Engineer: A tryptophan stands out among the helices of this site on a DUF2867 domain-containing protein from Bacteroidales.

The target sequence is: MKIKSIPIPTDSLTNKYLPADYSDVFTCGITSDTLPTPDDIIIGIFTDMPGWVNMLFKLRNFLVRFVGLKGNKGDNSQLENCIRSGGKYGVVSVPDKSDHETVLLLEDRHLNAYLSIHIMDTTTNAWDVSLITVVHFNNKLGNIYFTVIKPFHKIVVKSMLKRVLSKLTL

The starting 65-residue minibinder, our first parent sequence, is: EEEEDDEEDEEEEERALAFYVFFILLFQTWNDLTEGIGDGKKAKRVFLIFAAIMFSVFYRILKKQ

Co-folded model of the target and the binder:
């Protein structure tokens, strides 16, 4: 499975959020008899994490309670419902959807990130699946933070896209 | 189940994920601390202690990979 970098597709819902401080698109062609939805792919990306990742988030949430802070709970069922229904769960909301694209927004006071799965038919039982990232920096800390994580972000989103699509095309 | 015929490529992806998650957790915690207890010296000290604890756990995860 090969991942390519492309410009934002001209028919993407994310064009309304441009211009942006950062954007990227990684695309992968798949063939399958099943018709994946953008929701299924996004849900797969966020819920199919290694157990050690889930453990790190649980540990962080436990530790912050010692200083009187409310931990962020990750409930995969509620996140899935949010993504499918177009609601809100924690920092995640769904500002836009179409038959071929679902756009998530992750809001933070330092940066806002739109994450989208866009599907385009190519030939019979073949699709181009694109993972679109659009980031707006709200302040310098958001800029610095994203600059630090950017090389890891590129590797991770390609890896996550490959992993989820591999499961869908089995 | 995934077939792996090149552990080094998978190891690099897992290492990148580990760094990605670590920085997300630090950033998220700083945001929560500054909203909860302000942005003074207390928040910095609590954050540094938290970061040291999380780094110790993170280091063990990286060493294992």
């Amino acid at each position: 499975m090969k991942i390519k970098s492309i410009p934002i597709p001209t028919d993407s819902l994310t064009n309304k959020y441009l211009p942006a401080d950062y954007s990227d698109v990684f695309t992968c062609g798949i063939t399958s008899d099943t018709l994946p939805t953008p929701d299924d792919i996004i849900i797969g990306i966020f819920t199919d994490m290694p157990g050690w990742v889930n453990m790190l988030f649980k540990l962080r949430n436990f530790l912050v309670r010692f200083v009187g802070l409310k931990g962020n709970k990750g409930d995969n069922s509620q996140l899935e419902n949010c993504i499918r229904s177009g609601g809100k769960y924690g920092v995640v909301s769904v500002p836009d959807k179409s038959d071929h694209e679902t756009v998530l927004l992750l809001e933070d006071r330092h940066l806002n990130a739109y994450l989208s799965i866009h599907i385009m038919d190519t030939t019979t039982n073949a699709w181009d699946v694109s993972l679109i990232t659009v980031v707006h920096f709200n302040n310098k800390l958001g800029n610095i933070y994203f600059t630090v994580i950017k090389p890891f972000h590129k590797i991770v989103v390609k890896s996550m896209l490959k992993r989820v699509l591999s499961k869908l095309t089995l | 189940e995934e077939e792996e015929d090149d552990e080094e490529d998978e190891e690099e992806e897992e290492r990148a994920l580990a760094f990605y998650v670590f920085f997300i957790l630090l950033f998220q915690t700083w945001n929560d601390l500054t909203e909860g207890i302000g942005d003074g010296k207390k928040a910095k000290r609590v954050f540094l202690i938290f970061a040291a604890i999380m780094f110790s756990v993170f280091y063990r995860i990286l060493k294992k990979q």

Analyst: That tryptophan is target Trp52, which both binder helices touch. Every structure and change in binding here is a prediction, not a measurement.

Engineer: Is isoleucine in place of binder Gly36 a gain-of-binding edit?

Analyst: No, predicted binding is neutral. Isoleucine rests against target Leu69, which glycine only grazes, but binder Leu33 loses its own contact there, perhaps offsetting the gain.

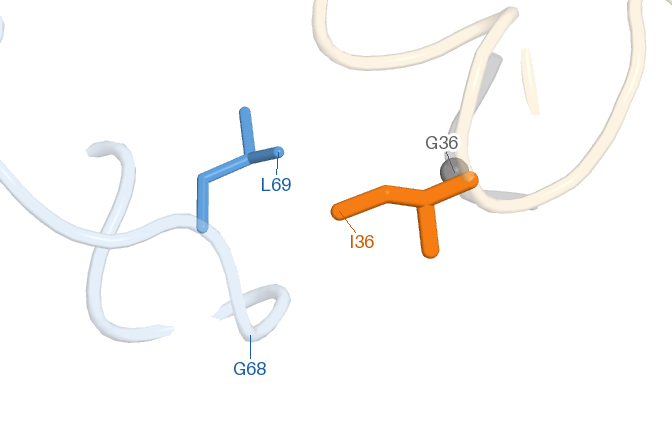
Isoleucine (orange) in place of binder Gly36 (gray), with target Gly68 and Leu69 in blue. Here and below, any dashes link polar atoms that lie close in one sampled model; only those that persist from model to model count as bonds in the text.

Engineer: How does methionine in place of binder Glu2 compare with the parent sequence?

Analyst: It probably matches it. Neither residue holds onto the target from this loop.

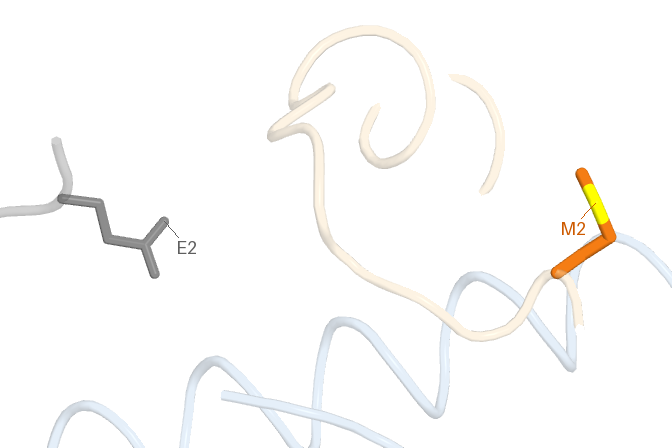
Methionine in place of binder Glu2, with the old binder overlaid on the new pose and no target residue nearby.

Engineer: What do histidine in place of binder Phe27 and lysine in place of Gly36 do to binding strength?

Analyst: Predicted strength increases, and this becomes the parent sequence. Both lie in the first helix. Histidine keeps a ring against target His110 and Tyr145, gives up Leu141, and hydrogen-bonds to Asp108, which phenylalanine's side chain cannot do. Lysine lies along target Gly68 and Leu69 and hydrogen-bonds to the Gly68 backbone. Both seem suited to the polar groups on these loops, but the credit cannot be divided.

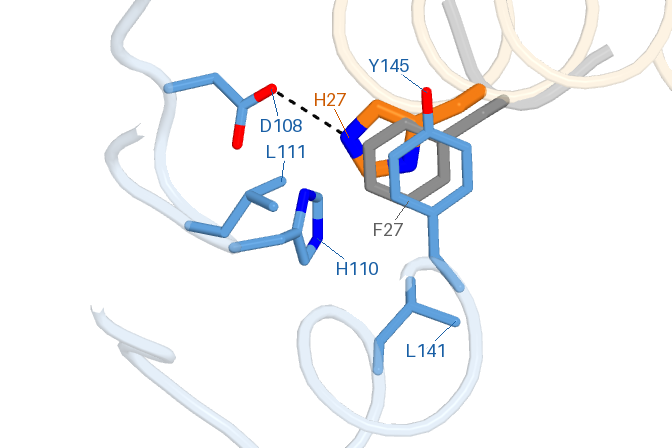
Histidine in place of binder Phe27, with target Asp108, His110, Leu111, Leu141 and Tyr145.

Engineer: Does isoleucine in place of binder Glu8 gain or lose affinity?

Analyst: Neither; modelled affinity is conserved. This early position in the first helix has no lasting target contact either way.

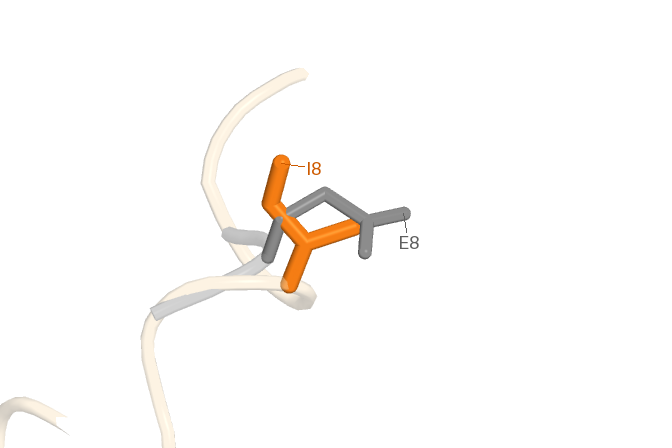
Isoleucine in place of binder Glu8, with no target residue nearby.

Engineer: Does alanine in place of binder Glu13 improve binding?

Analyst: No, the prediction is neutral. A hydrogen bond to target Ser159 and a salt bridge to Lys162 disappear, so they seem to add little, perhaps because water competes for these groups.

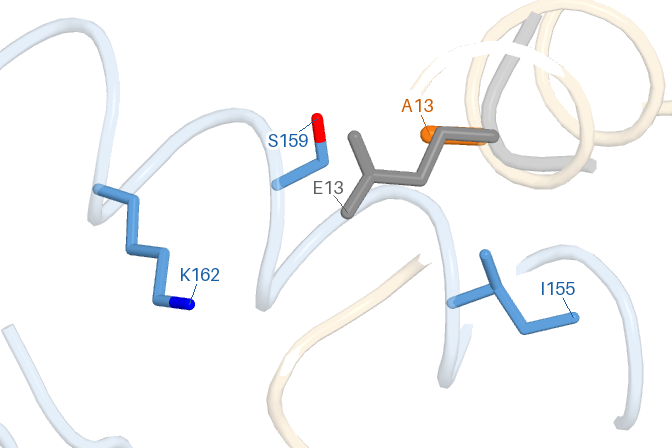
Alanine in place of binder Glu13, with target Ile155, Ser159 and Lys162.

Engineer: How does the binder fare with leucine in place of Ile37 and valine in place of Ala43?

Analyst: It probably equals the parent sequence. These positions, one on each helix, engage the target neither before nor after.

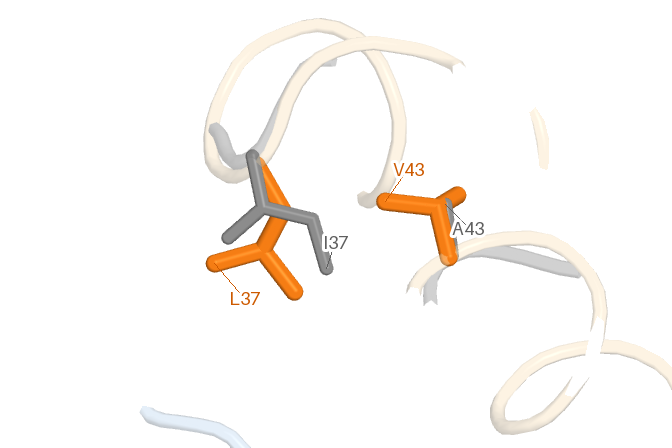
Leucine in place of binder Ile37 and valine in place of Ala43, with no target residue nearby.

Engineer: What is the impact of valine in place of binder Leu17 and glutamate in place of Asn31?

Analyst: Predicted binding strength falls sharply. The shorter valine keeps target Trp52 and Val156 but loses Pro50 and Val53. Glutamate gains a salt bridge to target Arg109 and a hydrogen bond to His110, yet puts a negative charge beside Asp108, where asparagine is neutral. Lost packing, repulsion or both could be responsible.

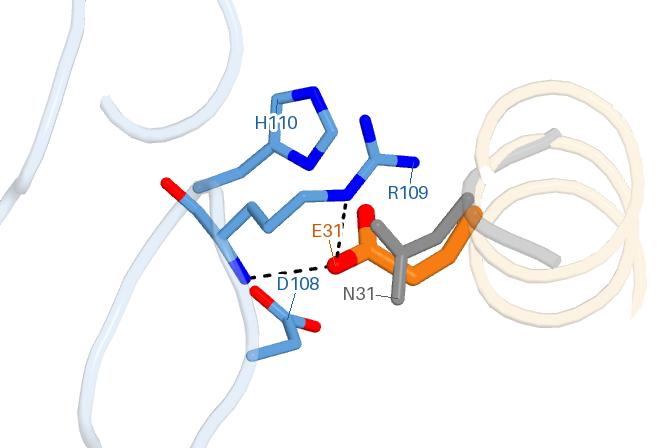
Glutamate in place of binder Asn31, with target Asp108, Arg109 and His110.

Engineer: Does affinity rise or fall with aspartate in place of binder Glu4 and isoleucine in place of Glu13?

Analyst: It is expected to hold steady. Aspartate only brushes target Lys2 and Ile3. Isoleucine touches target Ser159 without glutamate's hydrogen bond or its bridge to Lys162, which again look dispensable.

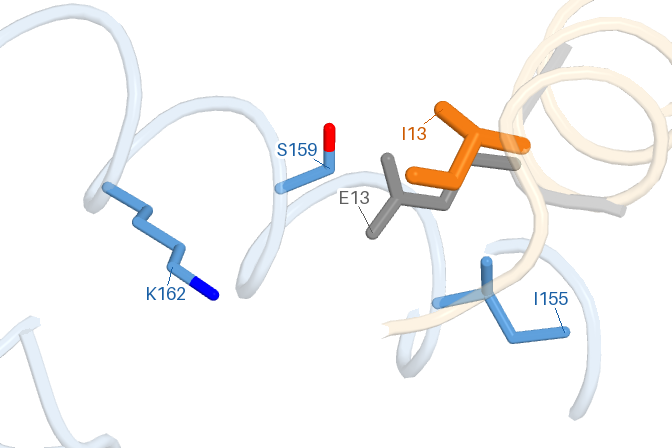
Isoleucine in place of binder Glu13, with target Ile155, Ser159 and Lys162.

Engineer: Should asparagine in place of binder His27 count as a gain?

Analyst: No, it is predicted to lose binding. Asparagine still hydrogen-bonds to target Asp108 and touches Tyr145, but loses His110. The ring's packing therefore appears to supply something the hydrogen bond does not.

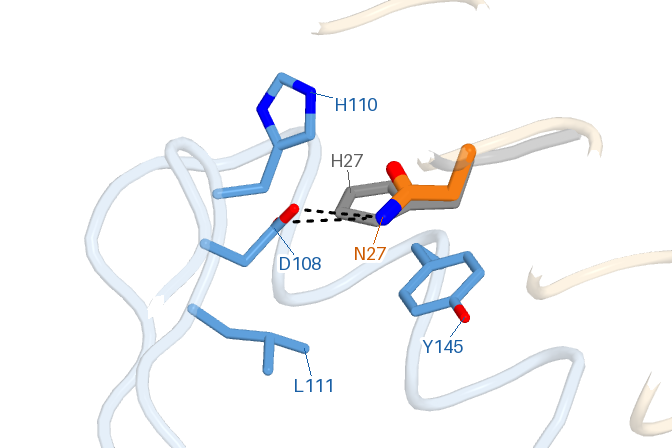
Asparagine in place of binder His27, with target Asp108, His110, Leu111 and Tyr145.

Engineer: How does alanine in place of binder Ser56 compare?

Analyst: It probably matches the parent sequence. The hydroxyl removed from the second helix has no steady target partner, and alanine finds none.

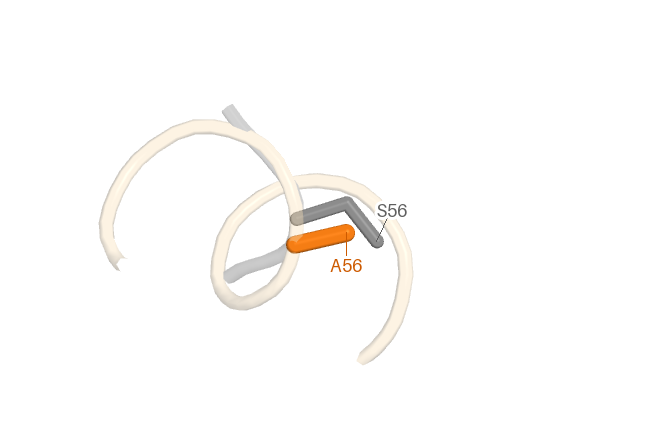
Alanine in place of binder Ser56, with no target residue nearby.

Engineer: What does leucine in place of binder Ile37 do alone?

Analyst: Computed binding strength is unaffected. As in the paired step, neither isomer settles against the target.

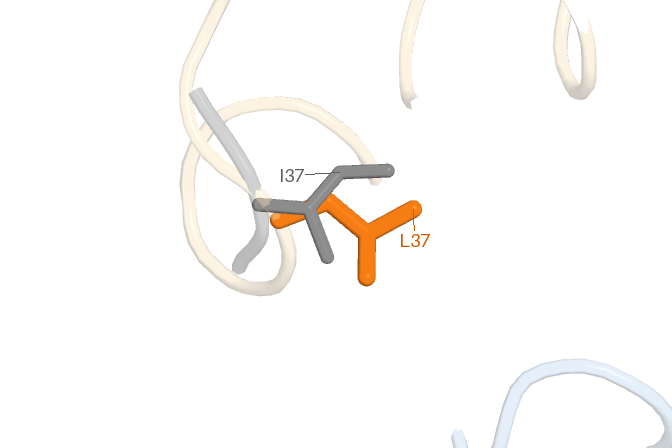
Leucine in place of binder Ile37, with no target residue nearby.

Engineer: Does phenylalanine in place of binder Gln65 gain or lose affinity?

Analyst: Neither; predicted affinity is conserved. The ring leans on target Trp52, which glutamine only skims, but a chain end may be too mobile to profit.

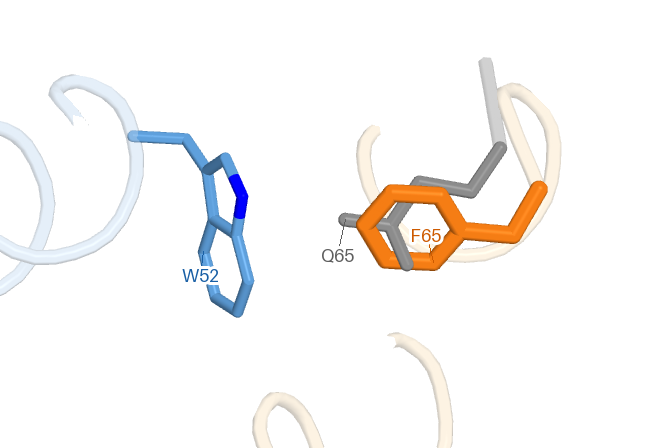
Phenylalanine in place of binder Gln65, with target Trp52.

Engineer: Is leucine in place of binder Phe23 a gain-of-binding edit?

Analyst: No, modelled binding is neutral. Leucine covers the same target residues, Val148, Ile149 and Phe152, suggesting that a nonpolar side chain serves here without being aromatic.

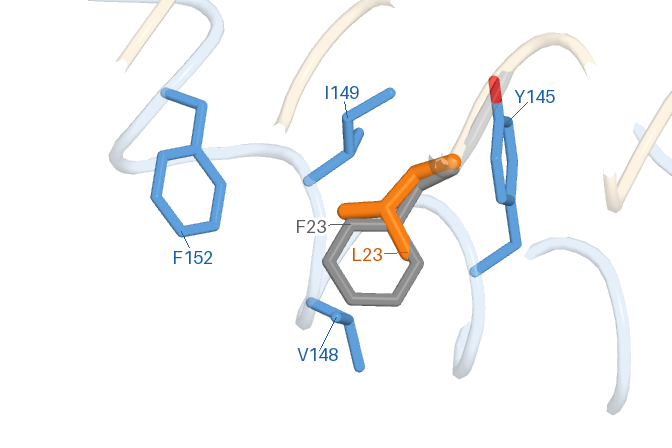
Leucine in place of binder Phe23, with target Tyr145, Val148, Ile149 and Phe152.

Engineer: How do glycine in place of binder Asp6 and valine in place of Ile61 perform?

Analyst: Probably on a par with the parent sequence. Position 6 stays off the interface. On the second helix, valine keeps target Trp52 and gives up Met55 and Leu56 at no apparent cost.

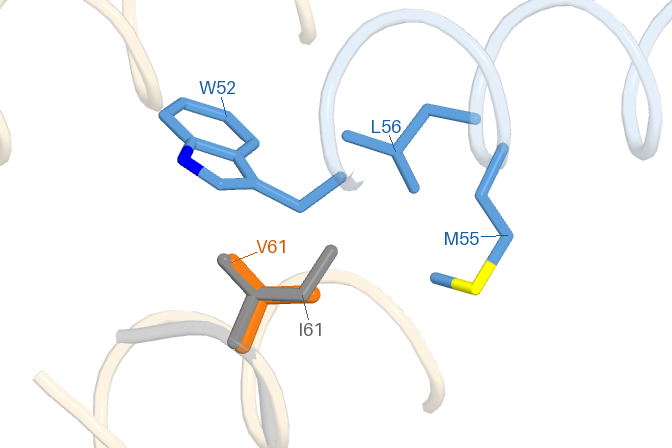
Valine in place of binder Ile61, with target Trp52, Met55 and Leu56.

Engineer: How does phenylalanine in place of binder Val21 affect binding strength?

Analyst: It is predicted to decrease. Valine nestles against target Val53, Leu56 and Phe57. The ring keeps Val53 and reaches target Met49 but loses the others, so it is probably too bulky for valine's niche.

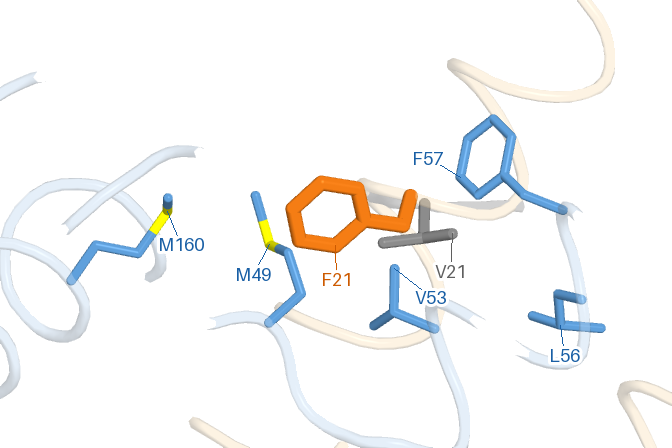
Phenylalanine in place of binder Val21, with target Met49, Val53, Leu56, Phe57 and Met160.

Engineer: Is affinity gained or lost with isoleucine in place of binder Glu14?

Analyst: Computed affinity is conserved. Both side chains merely graze target Trp52, so the added hydrophobic surface likely goes unused.

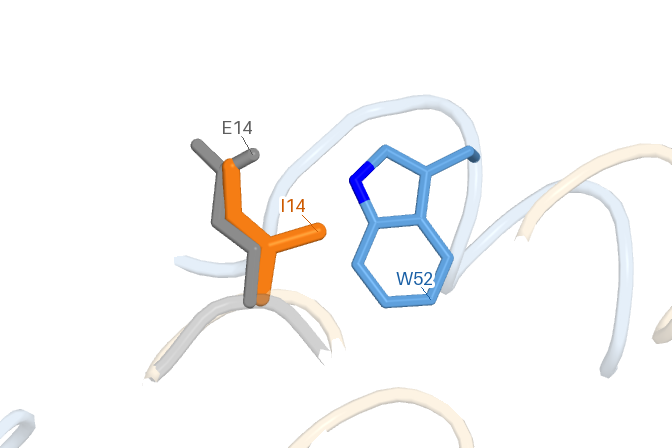
Isoleucine in place of binder Glu14, with target Trp52.

Engineer: Do leucine in place of binder Ala16 and asparagine in place of His27 improve binding?

Analyst: No, the predicted loss is large. No reliable bound arrangement emerges, so the new contacts are unknown. In the parent sequence, alanine sits against target Phe152 and Ile155, and histidine against Asp108, His110 and Tyr145. Asparagine alone costs less, so leucine may add crowding.

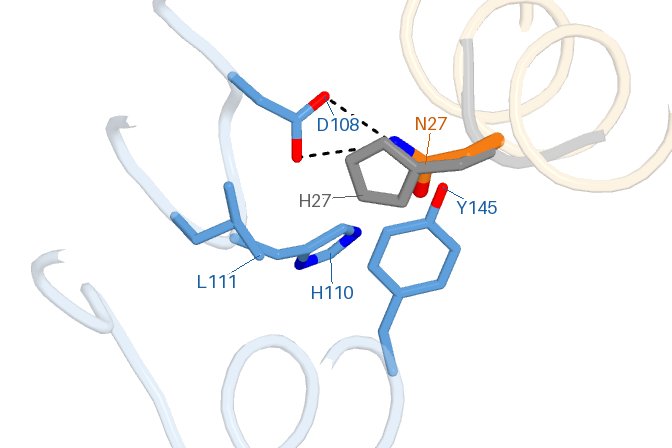
Asparagine in place of binder His27, with target Asp108, His110, Leu111 and Tyr145.

Engineer: How does valine in place of binder Phe58 compare with the parent sequence?

Analyst: It probably outperforms it, and is carried forward. Phenylalanine has no steady target contact, whereas valine meets target Leu56 from the second helix. Binder Glu14 also gains packing and a hydrogen bond with target Trp52, while binder Met54 loses target Leu63. The smaller side chain may let the helices seat better.

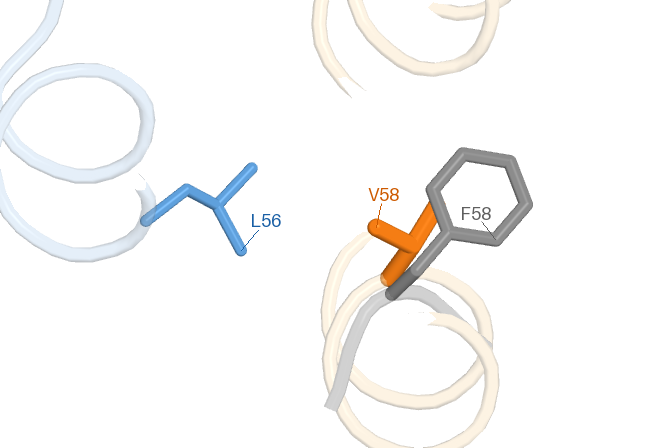
Valine in place of binder Phe58, with target Leu56.

Engineer: What is the impact of threonine in place of binder Asp9?

Analyst: Predicted binding strength is unaffected. Neither residue engages the target, and a new contact between binder Glu8 and target Ile155 brings no evident benefit.

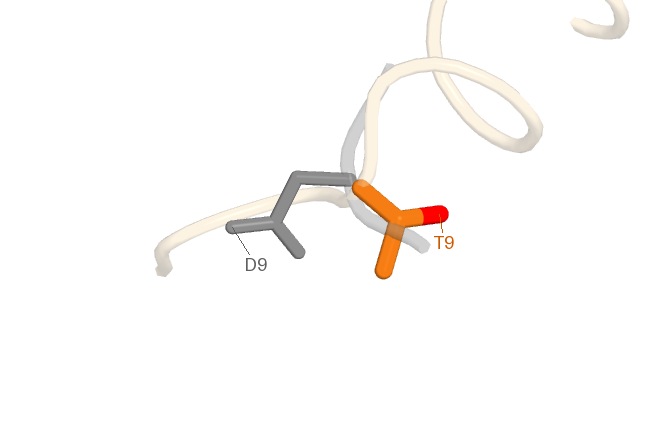
Threonine in place of binder Asp9, with no target residue nearby.

Engineer: Which design comes out best?

Analyst: The one carrying His27, Lys36 and Val58, which is predicted to bind far better than the start.

Its sequence is: EEEEDDEEDEEEEERALAFYVFFILLHQTWNDLTEKIGDGKKAKRVFLIFAAIMFSVVYRILKKQ

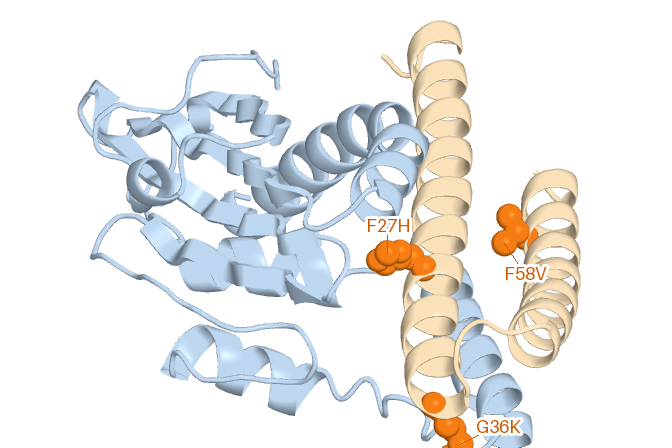
The final complex, with the target pale blue, the binder pale orange and side chains that differ from the start as orange spheres.

Engineer: What does this target want from a binder?

Analyst: The predictions favor a closely fitted nonpolar face against the target's helices. Binder Leu17, Val21 and Leu25, with Met54, Val57 and Val58, cover the region around target Trp52 and Leu56. Binder Ala16, Tyr20 and either phenylalanine or leucine at 23 meet the patch around target Phe152.

Toward the loops, they favor polar partners: a hydrogen-bonding ring at binder position 27 and, less certainly, neutral Asn31 near target Asp108 and binder Lys36 reaching the target backbone.

They argue against phenylalanine at binder positions 21 and 58. Paired edits also counsel caution about enlarging Ala16, shortening Leu17 or placing an acid at 31. Edits at the chain ends, at Glu13 or away from the interface are expected to change little.